Designing a nanobody against an Oxalobacter antitoxin

The target is the ribbon-helix-helix domain antitoxin component of an Oxalobacter toxin-antitoxin system.

Target sequence: MTPHRDPFPHYPGTDRLTAEGRSELPDSAFGIPGKRAFPMPDAEHVRDAESRFHLASDEDKPELARRILAKAQEFGVNVQSPNVLEWANK

Starting nanobody, numbered sequentially along the chain: QVQLVESGGGLVQAGGSLRLSCAASGRPSDIAMIGWFRQAPGKEREIVGAINFITEKIYYADSVRGRVTISRDYAQNTVYLQMNSLKPEDTAVYYCAASTDPNDRVLIRPEAYKYWGQGTQVTVSS

In silico complex, binder last:
Amino acid sequence: MTPHRDPFPHYPGTDRLTAEGRSELPDSAFGIPGKRAFPMPDAEHVRDAESRFHLASDEDKPELARRILAKAQEFGVNVQSPNVLEWANK
Amino acid sequence: QVQLVESGGGLVQAGGSLRLSCAASGRPSDIAMIGWFRQAPGKEREIVGAINFITEKIYYADSVRGRVTISRDYAQNTVYLQMNSLKPEDTAVYYCAASTDPNDRVLIRPEAYKYWGQGTQVTVSS
Repeated sequence: MTPHRDPFPHYPGTDRLTAEGRSELPDSAFGIPGKRAFPMPDAEHVRDAESRFHLASDEDKPELARRILAKAQEFGVNVQSPNVLEWANK
Repeated sequence: QVQLVESGGGLVQAGGSLRLSCAASGRPSDIAMIGWFRQAPGKEREIVGAINFITEKIYYADSVRGRVTISRDYAQNTVYLQMNSLKPEDTAVYYCAASTDPNDRVLIRPEAYKYWGQGTQVTVSS
């Protein structure tokens, strides 16, 4: 195990979420669960993930796009991004 | 291109509170991380706290822990620094900075931040 995977393993608070009403999320709430990246616990986060989709690596984009679409249906978000729609088919 | 504008600074008595705002424009969806830094006269710039939007990891410096909270308004592309229980030692110019790299390993390093606001003065009097 490599204890230095966090940027600053000794500084307090790096593992804490301060998002309102949520302190910890399950891996399944993330667009990239293995990296715990692109959290989508609600509609607002789905819209944010859609707008920031381009920041993901090309390796991650197909899974992220498919998860954005699934979460969008769950939370009633209309996904309009051609980029997200295109990558979901890869 | 990202532009950042800080606001909300001012003069406040010790024990008081202020909320600083960092409004992003240009290409705000390119921002992966926002850091708050401060610099007092004659001192080096220091981290106050930072947030990674991609992982939602948040850091607070020990000198302010328990007294500050970072939050964001997704609709307004704005990040807030709520500061409570202010002390004269908190007197400084406060800067927000943005990075387009979502790398948590450099969350608190000023050299990782390419875009900087002009700063807002916070003065805490006794």

All structures and binding outcomes here are computed, not measured.

Trial 1. The model suggests that changing the binder's Asp30 to Ile, in CDR1, leaves affinity far lower than that of the starting design, our initial reference. Asp30 hydrogen-bonds to target His54, which an isoleucine side chain cannot do. The variant has no reliable docked position, so blaming that bond is an inference.

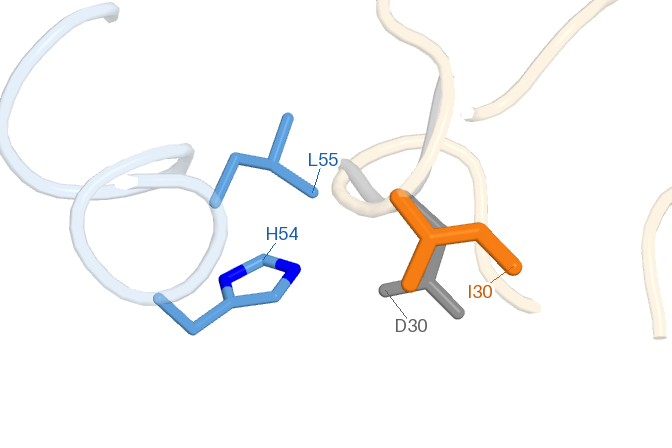
Asp30 to Ile overlaid on the reference pose, with the old side chain gray, the new one orange, and target His54 and Leu55 blue. Throughout, dashed lines are the polar contacts of just the one model drawn; the text counts only contacts that most of the models share.

Trial 2. Predicted affinity after Asp30 to Phe and Ile31 to Val stands far below that of the reference. Ile31 bonds to target Arg52 through its backbone, as valine could in principle. No dependable complex emerges, but suspicion again falls on losing the polar side chain at binder position 30.

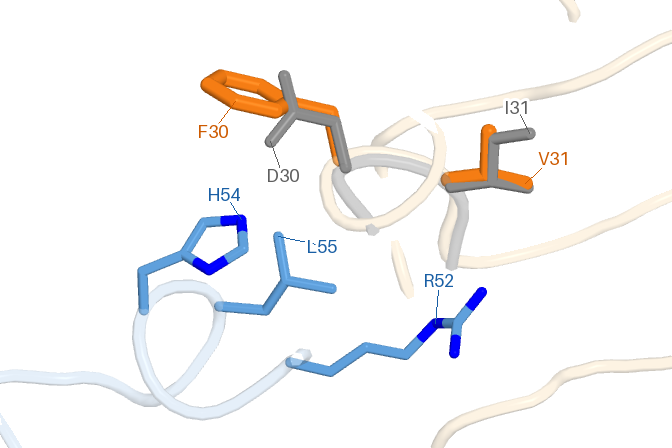
Asp30 to Phe and Ile31 to Val overlaid on the reference pose, near target Arg52, His54 and Leu55.

Trial 3. Modelling Val106 to Trp, in CDR3, suggests better binding to the target. Neither residue holds a steady target contact, so the contacts do not explain the gain from the larger ring. Trp106 is carried forward in the new reference.

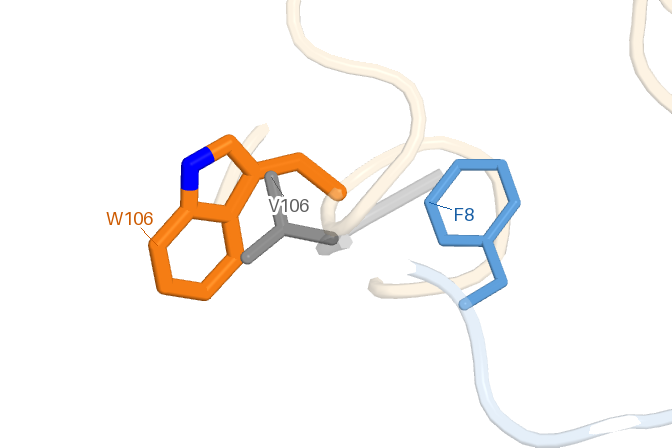
Val106 to Trp, with target Phe8.

Trial 4. The model suggests that Pro28 to Thr in CDR1, with Phe53 to Gln and Lys57 to Leu in CDR2, leaves affinity far lower than before. Thr28 keeps the backbone bond to target Arg52, and Leu57 adds target Arg16 to the existing contact with Phe8. However, where Phe53 rested against target Arg52, Gln53 only grazes it. That lost packing may matter, although no replacement is isolated.

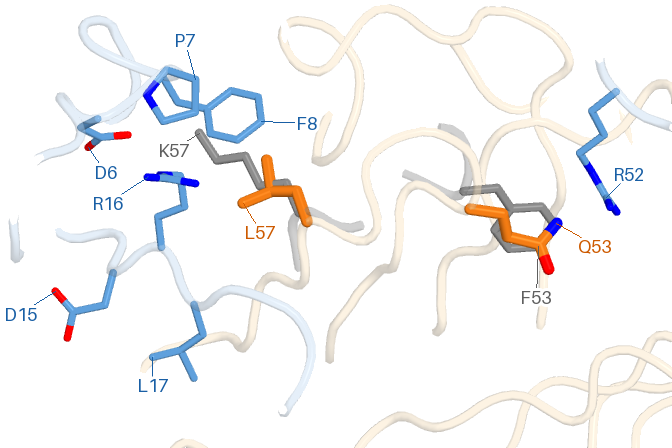
Lys57 to Leu and Phe53 to Gln, with target residues including Phe8, Arg16 and Arg52.

Trial 5. Computed affinity after Asp30 to Phe, Ile54 to Glu and Pro102 to Asn, one in each CDR, falls far below that of the reference. Ile54 lies against target Phe38, Arg52 and Leu55, while Pro102 only brushes that leucine. The variant cannot be placed reliably. A charge in this partly hydrophobic site could compound the loss of Asp30.

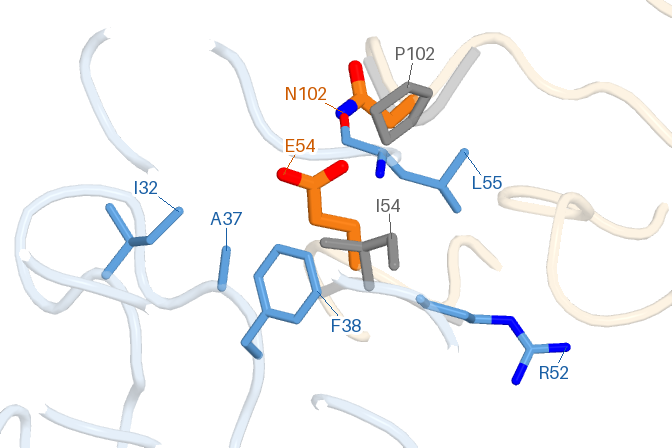
Ile54 to Glu and Pro102 to Asn overlaid on the reference pose, near target Phe38, Arg52 and Leu55.

Trial 6. Modelling Ser29 to Ile suggests poorer binding. Ser29 touches target Ser51 and makes a backbone hydrogen bond to target His54. Isoleucine touches both and redirects the bond to target Arg52, but the binder shifts. Its Pro28 loses the bond to that arginine and its Arg72 loses a salt bridge with target Asp48, which may outweigh the extra packing.

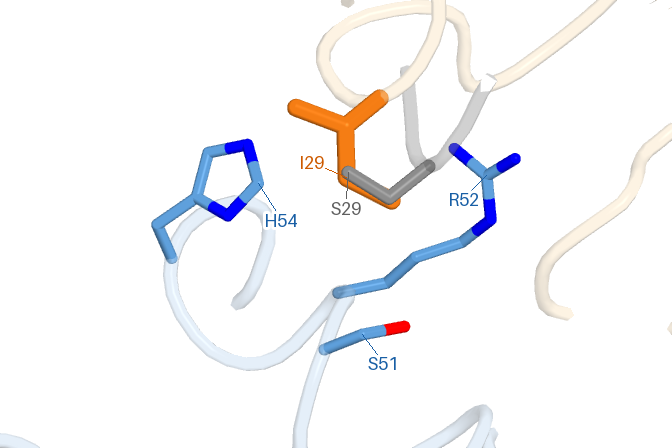
Ser29 to Ile, beside target Ser51, Arg52 and His54.

Trial 7. The model suggests that Ser29 to Arg with Lys57 to Thr leaves affinity lower than before. Arg29 keeps serine's contacts, while the shorter Thr57 exchanges target Phe8 for Thr14. Leaving that ring, or adding positive charge near target Arg52, may cost more than new contacts elsewhere return.

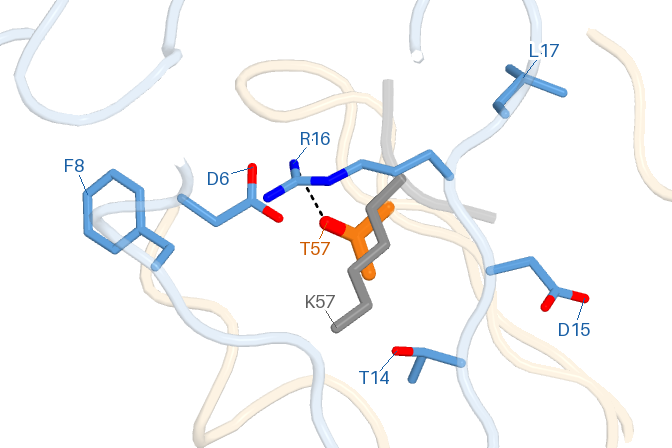
Lys57 to Thr, with target residues including Phe8 and Thr14.

Trial 8. Predicted affinity after Ser29 to Gln, Phe53 to Thr and Tyr59 to Phe stands far below that of the reference. The pose moves, Gln29 packs against target His54 instead of Ser51, and the small Thr53 scarcely reaches target Arg52. Neither ring at binder position 59 makes a steady contact. As in trial 4, a looser hold on the arginine is a possible cause.

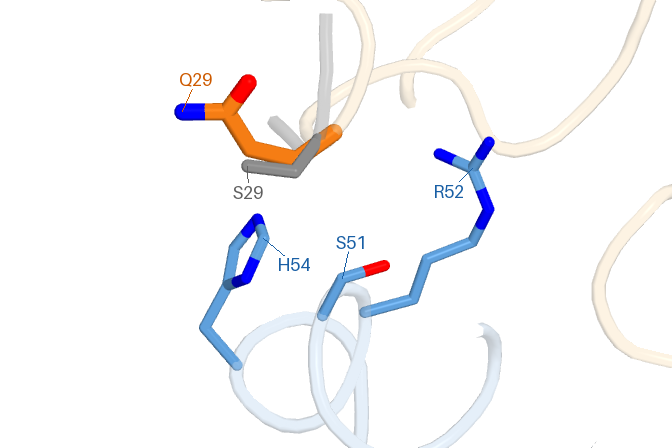
Ser29 to Gln, beside target Ser51, Arg52 and His54.

Trial 9. Modelling Thr55 to Phe and Lys57 to Leu in CDR2, with Arg105 to Pro in CDR3, suggests better binding. Thr55 only skimmed target Arg36. In a shifted pose, Phe55 lies against target Phe8, Lys35 and Ala37, and its backbone bonds to target Arg22. Leu57 keeps target Phe8 and adds Thr18 and Arg22, while Pro105 meets target Pro9 where arginine had no steady partner. Nonpolar side chains plausibly suit these rings and the carbon stems of the basic residues, though credit cannot be divided. All three replacements enter the reference.

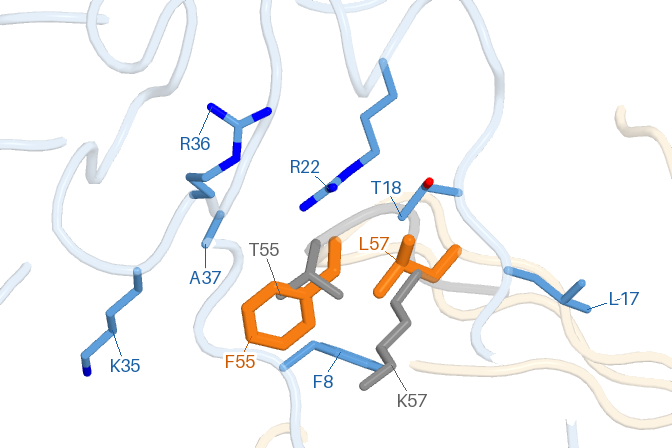
Lys57 to Leu and Thr55 to Phe, near target Phe8, Thr18, Arg22, Lys35 and Ala37.

Trial 10. The model suggests that Ser29 to Pro with Phe55 to Val leaves affinity far lower than before. No trustworthy pose is found. Proline may distort the CDR1 backbone where it bonds to target Arg52, and valine offers less surface than phenylalanine to target Phe8, Lys35 and Ala37.

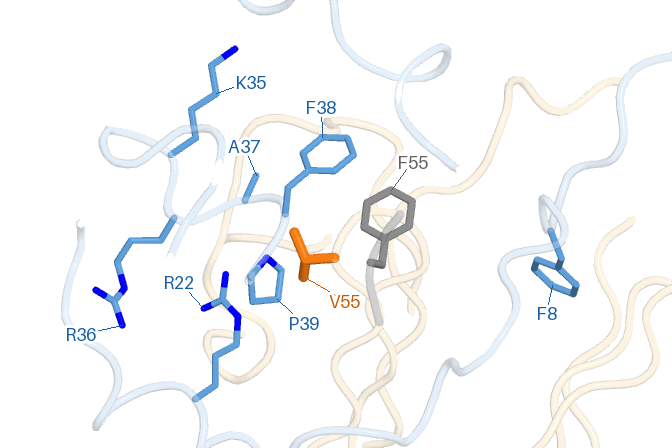
Phe55 to Val, with target residues including Phe8, Lys35 and Ala37.

Trial 11. Expected affinity after Asp30 to Thr and Ile31 to Tyr lies far below that of the reference. Tyr31 preserves its backbone bond to target Arg52, although Ser29 loses its own. Thr30 hardly reaches target His54 and forms no hydrogen bond, hinting that polarity alone cannot substitute for aspartate.

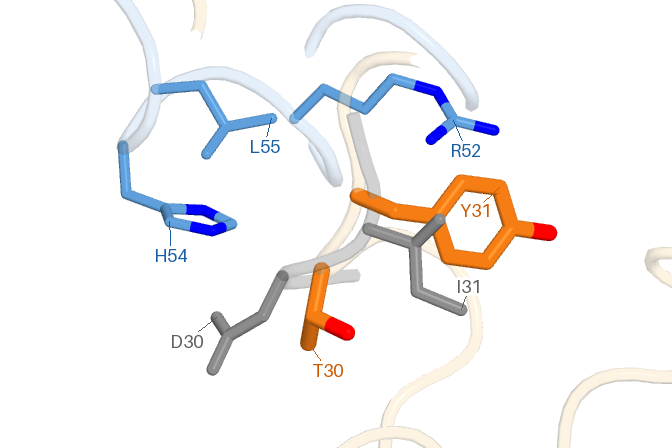
Asp30 to Thr and Ile31 to Tyr, near target Arg52, His54 and Leu55.

Trial 12. Modelling Ile54 to Pro suggests far poorer binding. Ile54 shares a backbone-to-backbone hydrogen bond with target Phe38 and nestles against it and target Leu55. Proline lacks an amide hydrogen and restricts the chain, so it could disrupt both bonding and packing, but there is no reliable pose to confirm this.

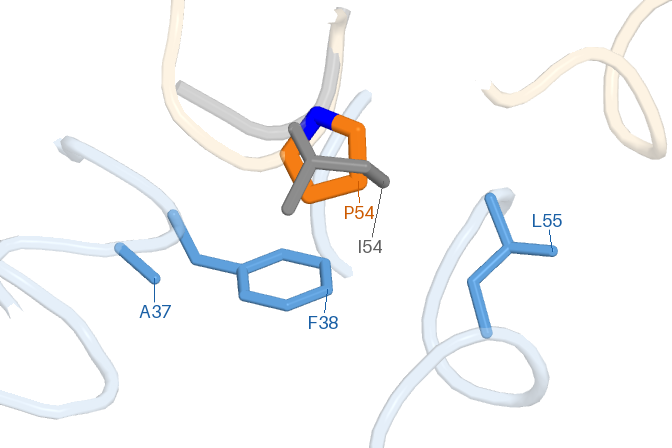
Ile54 to Pro, beside target Ala37, Phe38 and Leu55.

Trial 13. The model suggests that Pro102 to Tyr leaves affinity lower than before. Both residues touch target Leu55, but with tyrosine the binder moves. Its Ile54 loses that leucine and its Glu56 approaches target Asp48, so repulsion between the two acids may contribute.

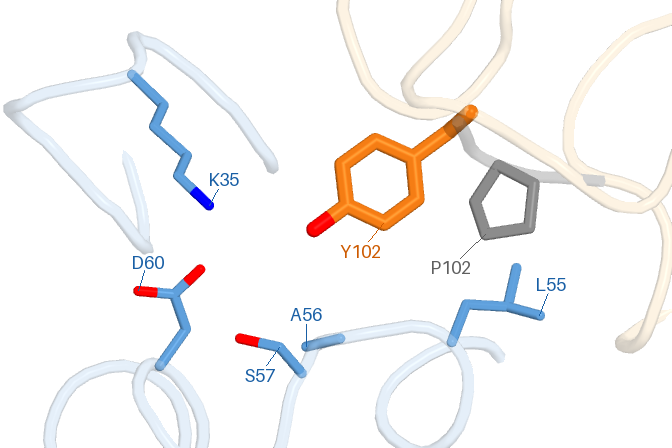
Pro102 to Tyr, with target residues including Leu55 and Ala56.

Trial 14. Predicted affinity after Phe55 to Thr, Pro102 to Val and Trp106 to Val stands below that of the reference. Thr55 retains most of the ring's partners but loses target Lys35. Val102 still meets target Leu55, and Val106 gives up a faint contact with target Tyr11. The result fits trial 3's preference for tryptophan, though the other replacements may share the cost.

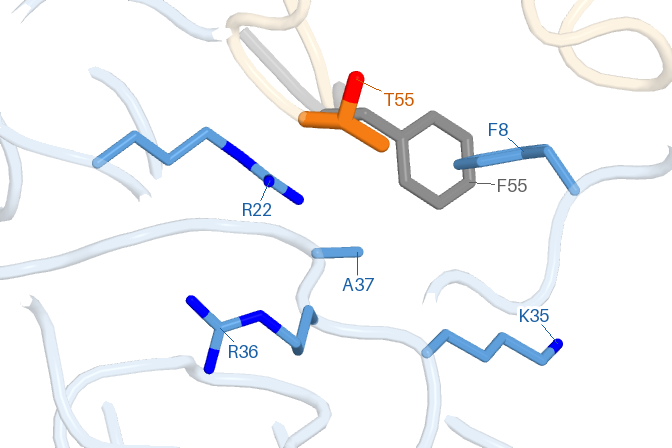
Phe55 to Thr, near target Phe8, Arg22, Lys35 and Ala37.

Trial 15. Modelling Ser29 to His, Ile54 to Asp and Phe55 to Glu suggests far poorer binding. The variant finds no convincing position on the target. Two hydrophobic side chains that covered target Phe38 and Phe8 become carboxylates, which are costly to withdraw from water. This is a plausible cause, with His29's share unknown.

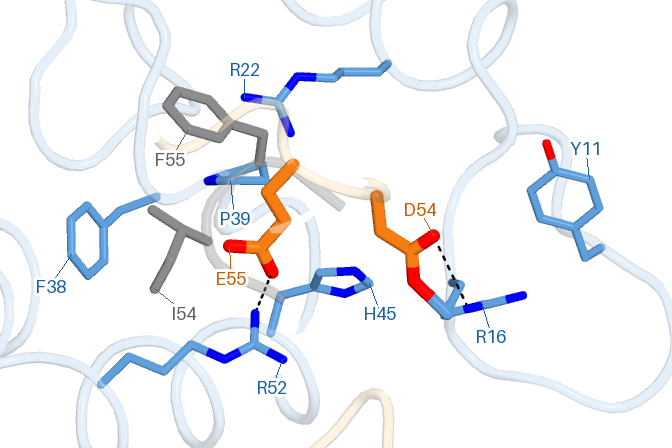
Phe55 to Glu and Ile54 to Asp, with target residues including Arg22, Phe38 and Arg52.

Trial 16. The model suggests that Ile31 to Val with Pro102 to Ile leaves affinity lower than before. Val31 keeps the backbone bond to target Arg52, and Ile102 still touches target Leu55. The visible losses are indirect, as binder Ser29 and Ile54 release those two residues respectively, and they do not clearly explain the decline.

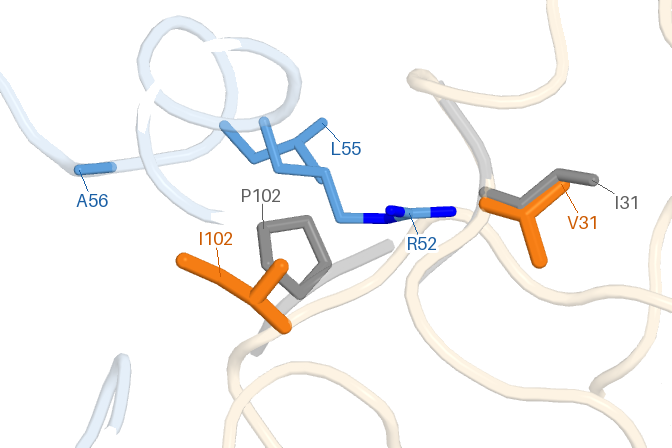
Ile31 to Val and Pro102 to Ile, near target Arg52, Leu55 and Ala56.

Trial 17. Computed affinity after Ser29 to Phe stands about level with that of the reference. Phe29 keeps target Ser51 and trades the backbone bond to target Arg52 for packing against it. The pose shifts, and framework Arg65 loses a salt bridge with target Asp15. Gains and losses may cancel, and the reference keeps Ser29.

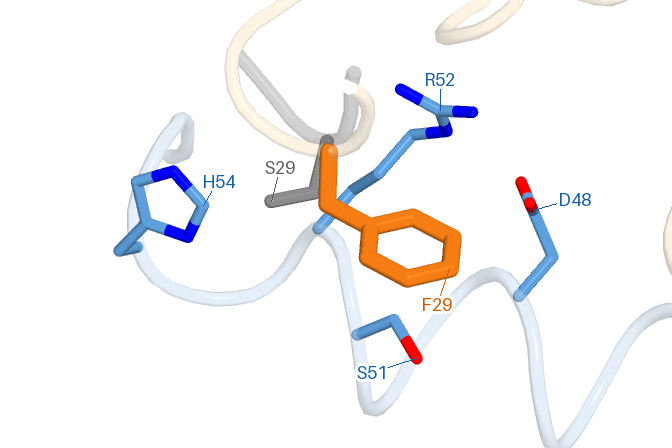
Ser29 to Phe, beside target Asp48, Ser51, Arg52 and His54.

Trial 18. Modelling Met33 to Gln in CDR1 with Phe53 to Gln suggests better binding. Binder residue 33 has no steady target contact in either form. Gln53 preserves the packing against target Arg52 and adds a hydrogen bond, for which its amide oxygen is well suited. As the pose adjusts, binder Glu56 also bonds to target Thr14, while some contacts lapse, including Ser29's bond to the arginine. Gln53 hardly reached Arg52 in trial 4, so its value seems to depend on the surrounding sequence. Both replacements are kept, and neither can be credited alone.

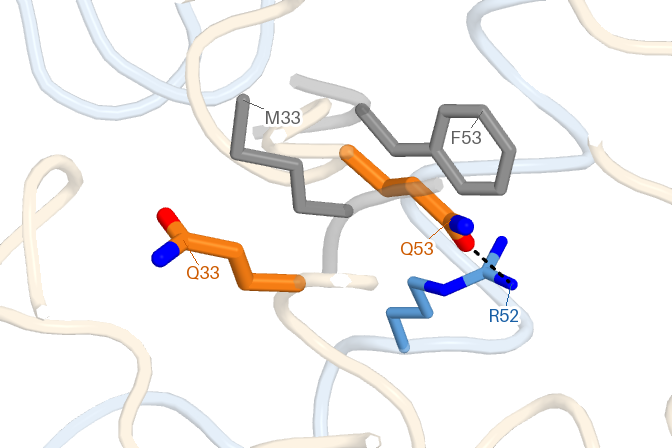
Phe53 to Gln and Met33 to Gln, with target Arg52.

The best design overall is that of trial 18, which carries Gln33, Gln53, Phe55, Leu57, Pro105 and Trp106. It is predicted to bind far better than the starting nanobody, with a confidently modelled interface.

Final sequence: QVQLVESGGGLVQAGGSLRLSCAASGRPSDIAQIGWFRQAPGKEREIVGAINQIFELIYYADSVRGRVTISRDYAQNTVYLQMNSLKPEDTAVYYCAASTDPNDPWLIRPEAYKYWGQGTQVTVSS

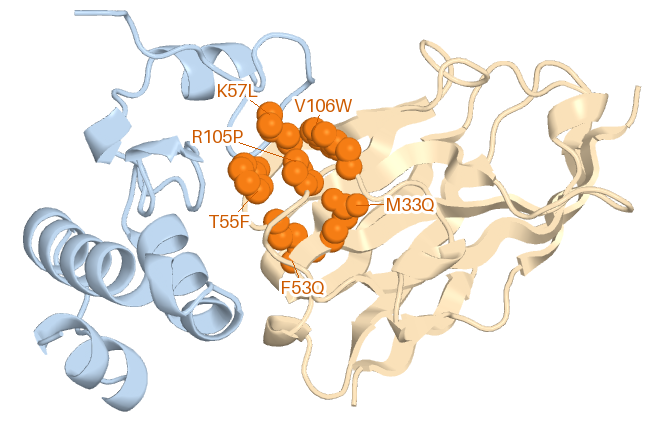
The final complex, with the target pale blue, the binder pale orange and the side chains that differ from the start as orange spheres.

The predictions favor a binder that holds target Arg52 and His54 with hydrogen bonds. In CDR1, this means aspartate at 30 for the histidine, and a loop shape that offers the backbone of residues 28 and 31 to the arginine. Binder position 53 appears to need firm contact with that arginine, through phenylalanine or, in a suitable setting, glutamine.

Further along CDR2, they favor hydrophobic side chains: Ile54 against target Phe38, and Phe55 and Leu57 around target Phe8. Hydrogen bonds frame this packing, from Glu56 to target Thr14 and His45, and from the backbones of Ile54 and Ile58 to target Phe38 and Pro12. In CDR3, the favored arrangement has Pro102 on target Leu55, Pro105 on target Phe8, and the large ring of Trp106 on target Phe8 and Tyr11.

The predictions argue against replacing the binder's Asp30, putting proline at 54, introducing acids at 54 or 55, and enlarging Pro102, although several of these warnings rest on combined replacements. Extra bulk at 29 brings no predicted gain, so judge any new local contact by what happens to the rest of the interface.